User: What chemical problem does this site on the Moraxella YD repeat-containing protein pose for a nanobody?

Reply: Its strands and loops are rich in polar and charged residues, so a binder must compensate for the water it displaces. Structures and outcomes here are all computed, not measured.

User: These are the sequences, each numbered sequentially, with no antibody scheme.

Target, possibly one domain: MGYDNQTGQITSIDANGNLKTVAEMTNATSSNHQHQSNQQTHYTYESNSDRLSNIAIKDDKDNIIKATHYTYDNLGNPVMITTKDHKGDIINQRALTYTPDGQIKSIKDNDKLIATY

Starting nanobody: QVQLQESGGGLVQAGGSLRLSCAASERSFFINTMGWFRQAPGREREFLAQIRLSNGDTYYAESVKDRTTISRDNAKNTVYLEMNNLNADDTGIYFCAASSRGLATSEDEYIYWGQGTQVTVSS

Here is the predicted structure of the unmutated complex.
């Protein structure tokens, strides 16, 4: 577990040198302590490619309160990004398509077109 | 999608032991806890045990804690239930389940469920 002086965060690193956890240091002087409760962000990676697979935000009782999952095409481009809330309900699902040379072609959120390029 | 598959059920003599396995089809980004329930004929599902996958902490229903062990093998995405000194009241369908919570002792806190495996205790 390491402390990052630039961000005021406590971090840990996996065996491959990738970021594994980030915990926010919370100042107890805030009048709204519950909105600033201690949270940890957990990162996991695909074992065969070392690409980011999952980001999970956990509360101080170790409940997953929000999670984001990434899937990729055969060229390594992210094609689906799914975010779930604390009940496991999808709150956003982003689909991306790419040109043959790997540039972003379209973005859809929850099956609604957001951008084209 | 995570799928849970129980195995290890069957016929067991009274006074004997059971050892069940639950394999998850993949490492799910939304699972923090796995647990075991059982359902005797004509009764509601009963919580038995849970294990927190992040750190291995366990929690047991009071009625079975003296004779029950839950364990995990994270590399195999598998959890195990061992229960000793079985009696006829242990007959039922045993279910594996998974939750996003750190502590989940009721069935409505569990998101994914296996199909169940029958355990029958004979005298």
């Amino acid at each position: 577990m390491g402390y990052d002086n630039q961000t005021g965060q406590i971090t840990s690193i996996d065996a491959n040198g990738n970021l594994k956890t980030v915990a926010e240091m919370t100042n107890a002087t805030s009048s709204n302590h519950q909105h600033q409760s201690n949270q940890q962000t957990h990162y996991t990676y695909e074992s065969n490619s070392d690409r980011l697979s999952n980001i999970a935000i956990k509360d101080d009782k170790d409940n997953i309160i929000k999670a984001t999952h990434y899937t990729y095409d055969n060229l390594g481009n992210p094609v689906m990004i799914t975010t779930k809330d604390h009940k496991g309900d999808i709150i956003n699902q982003r689909a991306l398509t790419y040109t043959p040379d790997g540039q972003i072609k379209s973005i859809k959120d929850n099956d609604k077109l957001i951008a084209t390029y | 999608q995570v799928q849970l598959q129980e195995s290890g059920g069957g016929l067991v003599q009274a006074g004997g032991s059971l050892r069940l396995s639950c394999a998850a089809s993949e490492r799910s980004f939304f699972i923090n806890t796995m647990g075991w329930f059982r359902q005797a004929p004509g009764r509601e599902r009963e919580f038995l045990a849970q294990i927190r996958l992040s750190n291995g902490d366990t929690y047991y229903a009071e009625s079975v804690k003296d004779r029950t062990t839950i364990s995990r093998d994270n590399a195999k995405n598998t959890v195990y239930l061992e229960m000793n000194n079985l009696n006829a009241d242990d007959t039922g369908i045993y279910f594996c389940a998974a939750s996003s919570r750190g502590l989940a002792t009721s069935e409505d806190e569990y998101i994914y469920w296996g199909q169940g495996t029958q355990v029958t205790v004979s005298s």

The first trial mutates the binder, F to Y at position 30 and S to L at 54. What happens?

Reply: The starting design has no reliable pose, so its contacts are unknown. The pair is a predicted loss, and the placement stays uncertain.

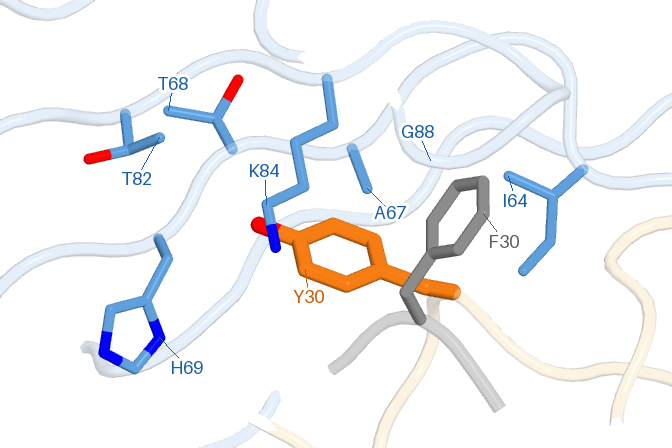
F to Y at 30 near target K84 and G88, with old side chains gray, new ones orange and target residues blue. Only one of the repeated predictions is pictured each time, with dashes for its possible hydrogen bonds; the description keeps to bonds found in a majority of the models.

User: What about F to I at position 29, S to T at 100 and Y to K at 112?

Reply: Against the starting design, predicted affinity falls. Neither has a dependable pose to explain why.

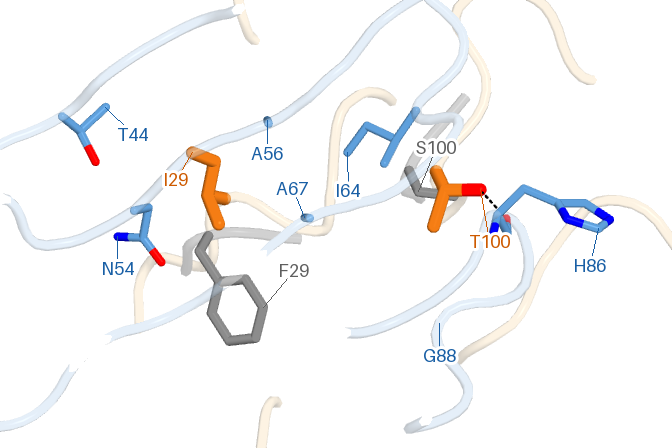
F to I at 29 and S to T at 100, near target A67 and H86.

User: And F to H at position 30, R to Y at 52 and S to M at 100?

Reply: That is computed to be unfavorable, again without trustworthy contacts. The starting design remains the incumbent.

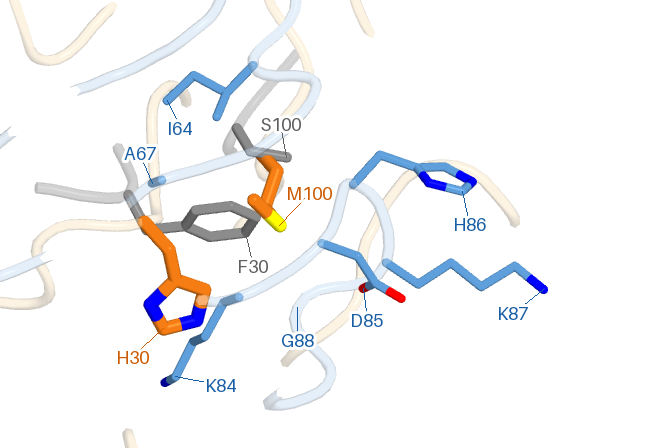
F to H at 30 and S to M at 100, near target K84 and H86.

User: Next come S to A at position 28, F to W at 30 and R to K at 52.

Reply: These bring a large predicted gain, and a pose emerges. Binder W30, in CDR1, rests against target K84 and G88, while K52, in CDR2, forms a salt bridge with target D62. A28 has no consistent partner. The broad indole may suit lysine's hydrocarbon stem, but no mutation can take sole credit. This becomes the incumbent.

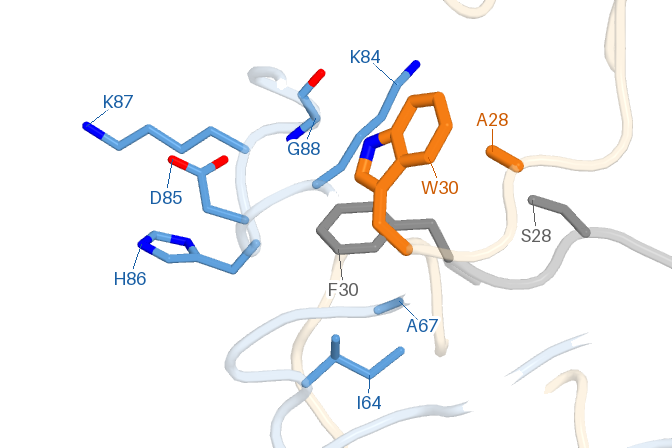
F to W at 30 and S to A at 28, near target K84 and G88.

User: How about F to H at position 29 and Y to Q at 112?

Reply: Binder F29 lies against target strand residues A67, T68, H69, T82 and K84; Y112, in CDR3, grazes target K87 and G88. Predicted affinity falls sharply, and the pose becomes unreliable. Polar histidine may be costly to bury there, though Q112 could contribute.

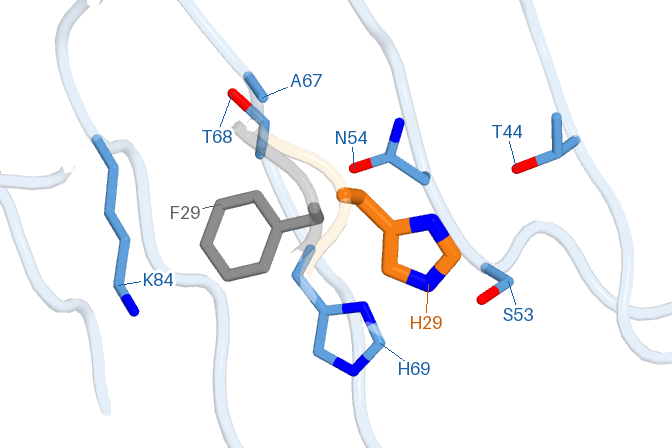
F to H at 29, near target A67, T68 and H69.

User: Suppose F goes to S at position 29, N to Q at 32 and G to K at 102?

Reply: Alongside F29's strand contacts, binder N32 hydrogen-bonds to target D62's backbone and touches I64. Binder G102's backbone bonds to D62's backbone and to N63. The predicted loss is large, with no credible pose. Serine probably leaves a gap, while the longer side chains may crowd the loop.

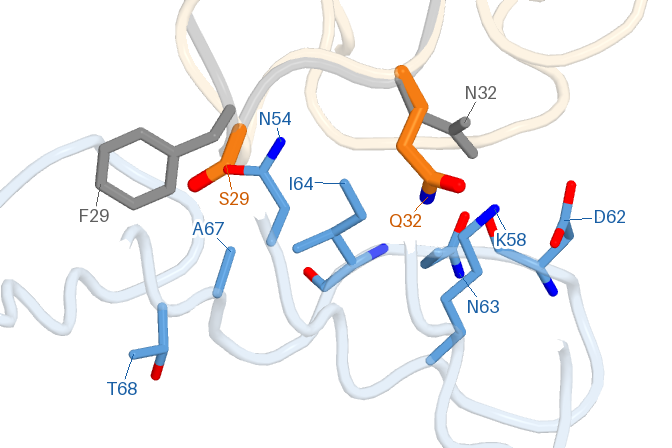
F to S at 29 and N to Q at 32, overlaid on the earlier pose near target D62, I64 and A67.

User: What of K to H at position 52, I to V at 111 and Y to W at 112?

Reply: Binder K52 pairs with target D62, I111 brushes H86 and K87, and Y112 brushes K87 and G88. The set is expected to reduce affinity. H52 only hydrogen-bonds to D62, V111 loses consistent contact, and W112 leans on K87. That added packing may not repay the lost charge pair.

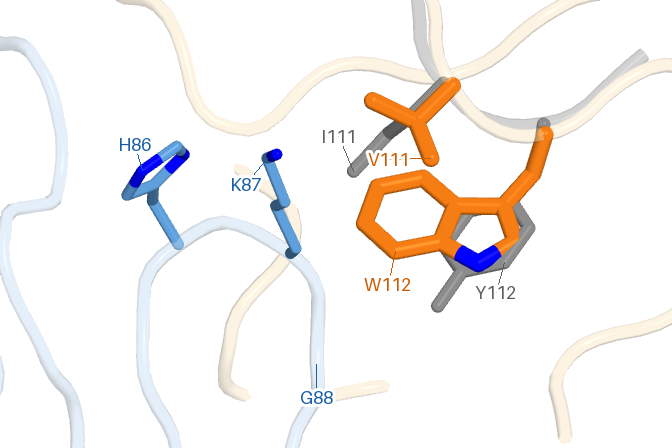
Y to W at 112 and I to V at 111, near target H86, K87 and G88.

User: Now take I to F at position 31 and S to I at 100.

Reply: Binder I31 skims target I64. Binder S100 makes a backbone-to-backbone hydrogen bond with I64, touches target H86 and bonds to its backbone. The pair is computed to be strongly unfavorable, leaving no reliable pose. Isoleucine lacks serine's hydroxyl, and either bulkier residue might obstruct the approach.

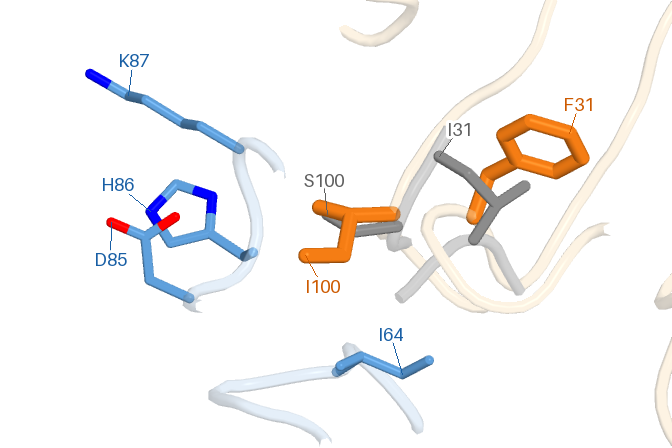
S to I at 100 and I to F at 31, overlaid on the earlier pose near target I64 and H86.

User: And N to R at position 32 with G to Y at 102?

Reply: Both original residues hydrogen-bond to target D62's backbone. Predicted affinity drops steeply, and the placement becomes uncertain. Arginine could in principle pair with aspartate, but backbone bonding requires closeness that large side chains may prevent.

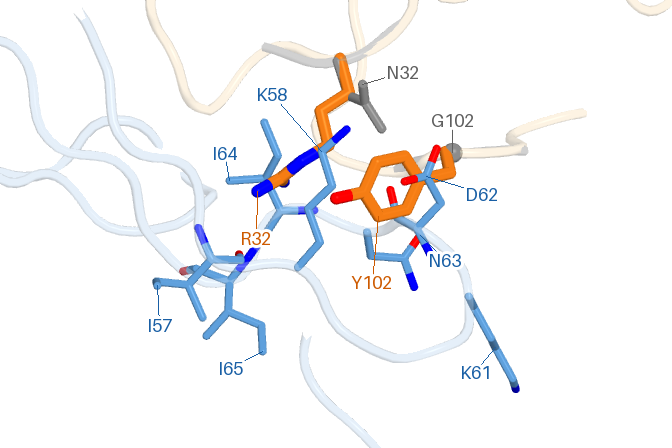
G to Y at 102 and N to R at 32, overlaid on the earlier pose near target D62 and N63.

User: What happens with W to F at position 30 and S to T at 100?

Reply: Binder W30 covers target K84 and G88, and S100 holds I64 and H86. The result is a large predicted loss. F30 touches only K84, while T100 keeps serine's contacts. The smaller ring is a suspect, though threonine's methyl group could also cost something.

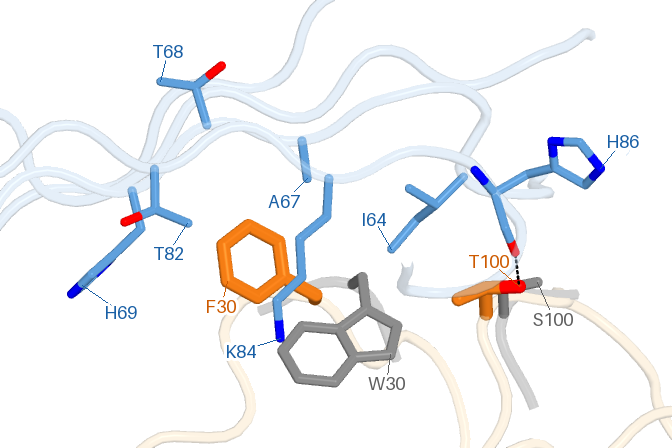
W to F at 30 and S to T at 100, near target K84, I64 and H86.

User: Consider I to V at position 31 and T to I at 33.

Reply: Binder I31 lightly touches target I64, and T33 has no regular partner. These mutations are expected to enhance affinity and are carried into a new incumbent. V31 still skims I64 and I33 has no regular partner either, so contacts don't explain the gain.

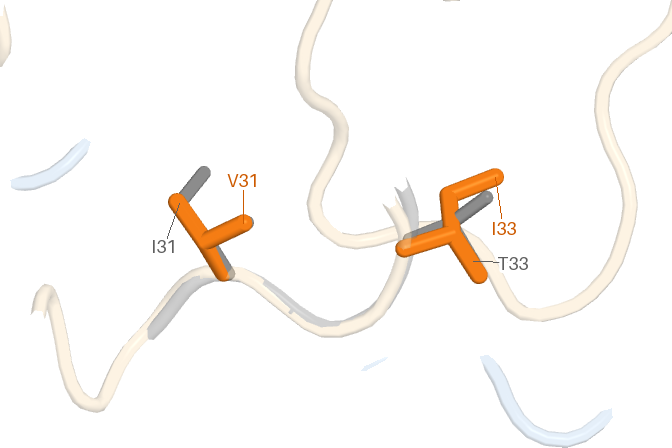
I to V at 31 and T to I at 33, with no target residue close enough to draw.

User: What about W to F at position 30 with K to R at 52?

Reply: The incumbent's W30 sits on target K84 and G88, and its K52 pairs with D62. Predicted affinity falls a long way. Yet F30 touches target I64 and K84 through G88, and R52 keeps the salt bridge and rests on D62. Binder F29 trades target T68 for N54, N32 bonds to K58, and S100 stops packing against H86. The binder apparently shifts, and wider contact need not mean a better fit.

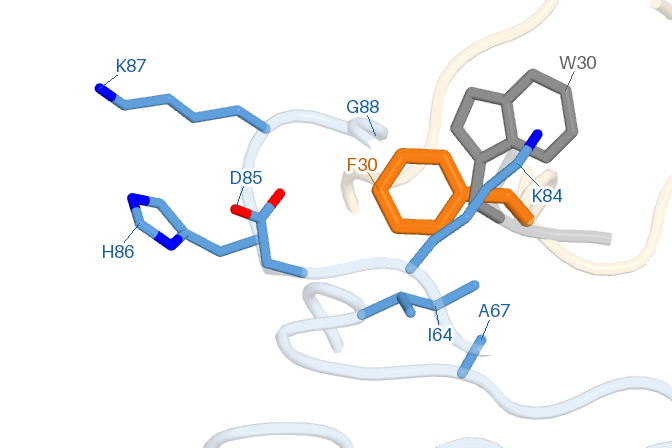
W to F at 30, near target I64 and K84 through G88.

User: Then W to F at position 30, S to T at 100 and A to S at 104?

Reply: Binder W30 meets target K84 and G88, S100 meets I64 and H86, and A104 has no stable contact. This is computed to be very unfavorable. T100 preserves serine's contacts and S104 adds none. F30 lies on target A67, H69 and K84, while F29 loses A67, T68 and T82, suggesting that one ring displaces its neighbor.

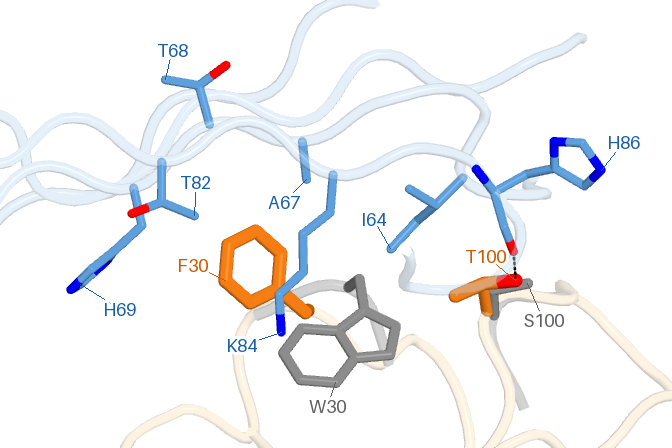
W to F at 30 and S to T at 100, near target A67, H69 and H86.

User: How do F to L at position 29, K to P at 52 and S to V at 100 fare?

Reply: The original residues supply the strand packing, the salt bridge to target D62 and the bonds to I64 and H86. A large predicted loss follows, without a dependable pose. Ring, charge and hydroxyl disappear together, so any could be responsible.

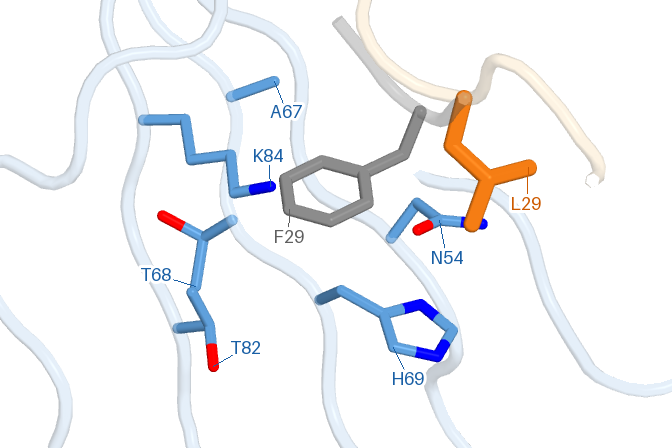
F to L at 29, overlaid on the earlier pose near target A67, H69 and T82.

User: And W to F at position 30, K to R at 52 and R to S at 101?

Reply: Binder W30 contacts target K84 and G88, K52 pairs with D62, and R101 lies against N63. Expected affinity is greatly reduced, and the pose is unreliable. The first two mutations retained a pose without the third, so R101 may help seat CDR3.

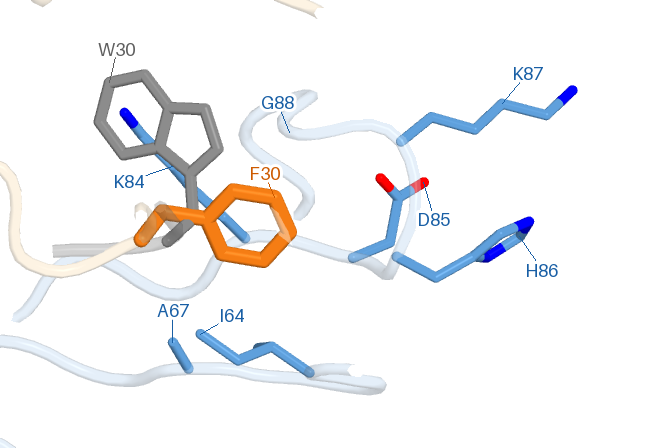
W to F at 30, near target K84 and G88.

User: What about V to I at position 31 and L to Y at 103?

Reply: Binder V31 grazes target I64, and L103 has no lasting contact. Predicted affinity is essentially unchanged, so the incumbent stays. I31 also grazes I64, and Y103 just reaches target N63. Both probably sit at the interface's edge.

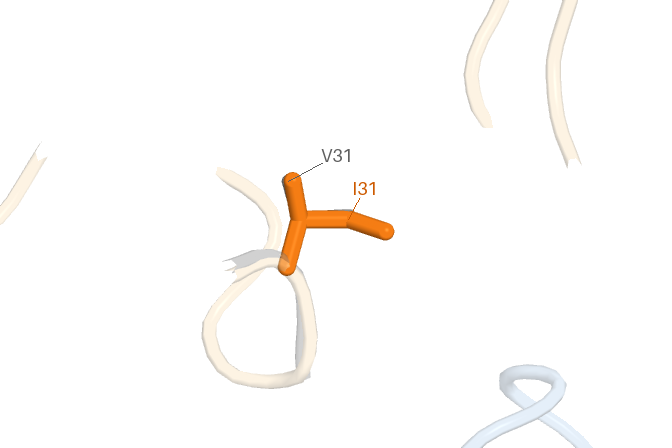
V to I at 31, with no target residue close enough to draw.

User: And V to G at position 31 with S to T at 100?

Reply: Binder V31 skims target I64, while S100 bonds to I64 and H86. The predicted loss is large. G31 has no steady partner; T100 keeps the bonds and adds packing on I64. Binder Y112 gains a bond to target G88's backbone, but W30 loses G88. Glycine may loosen CDR1, though threonine could share the blame.

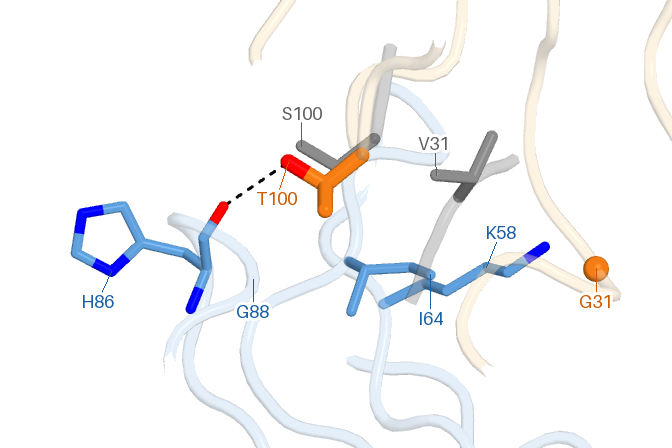
S to T at 100 and V to G at 31, near target I64 and H86.

User: Which design is best overall?

Reply: The one carrying A28, W30, V31, I33 and K52. It is a large predicted gain over the start, with a moderately confident interface.

Its sequence: QVQLQESGGGLVQAGGSLRLSCAASERAFWVNIMGWFRQAPGREREFLAQIKLSNGDTYYAESVKDRTTISRDNAKNTVYLEMNNLNADDTGIYFCAASSRGLATSEDEYIYWGQGTQVTVSS

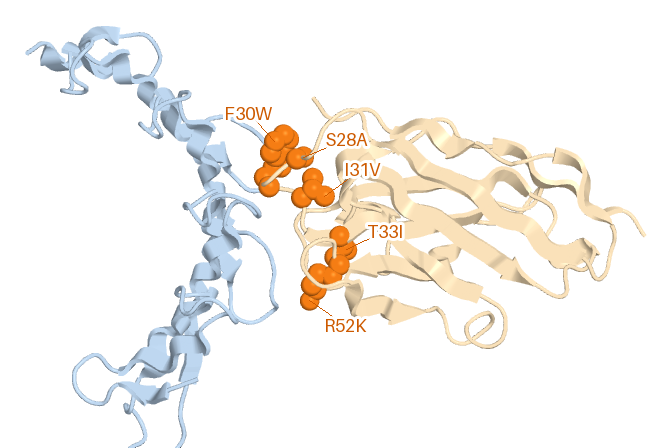
The whole complex, with target pale blue, binder pale orange and side chains differing from the start as orange spheres.

User: So what does this target want from a binder?

Reply: The predictions favor aromatic packing beside backbone hydrogen bonds. Binder F29 covers the target strands around A67, H69 and T82, W30 covers K84 and G88, and positively charged K52 pairs with D62. Compact N32, S100 and G102 bond along the target's loops at D62 to I64 and H86. Binder R101 rests on target N63, I111 touches K87, and Y112 bonds to K87's backbone. Aliphatic residues suit binder positions 31 and 33, for unclear reasons.

Because mutations always came in groups, individual preferences are inferences. Still, the predictions argue against replacing F29, shrinking W30, swapping K52 or enlarging binder positions 32, 100 and 102, even to threonine at 100.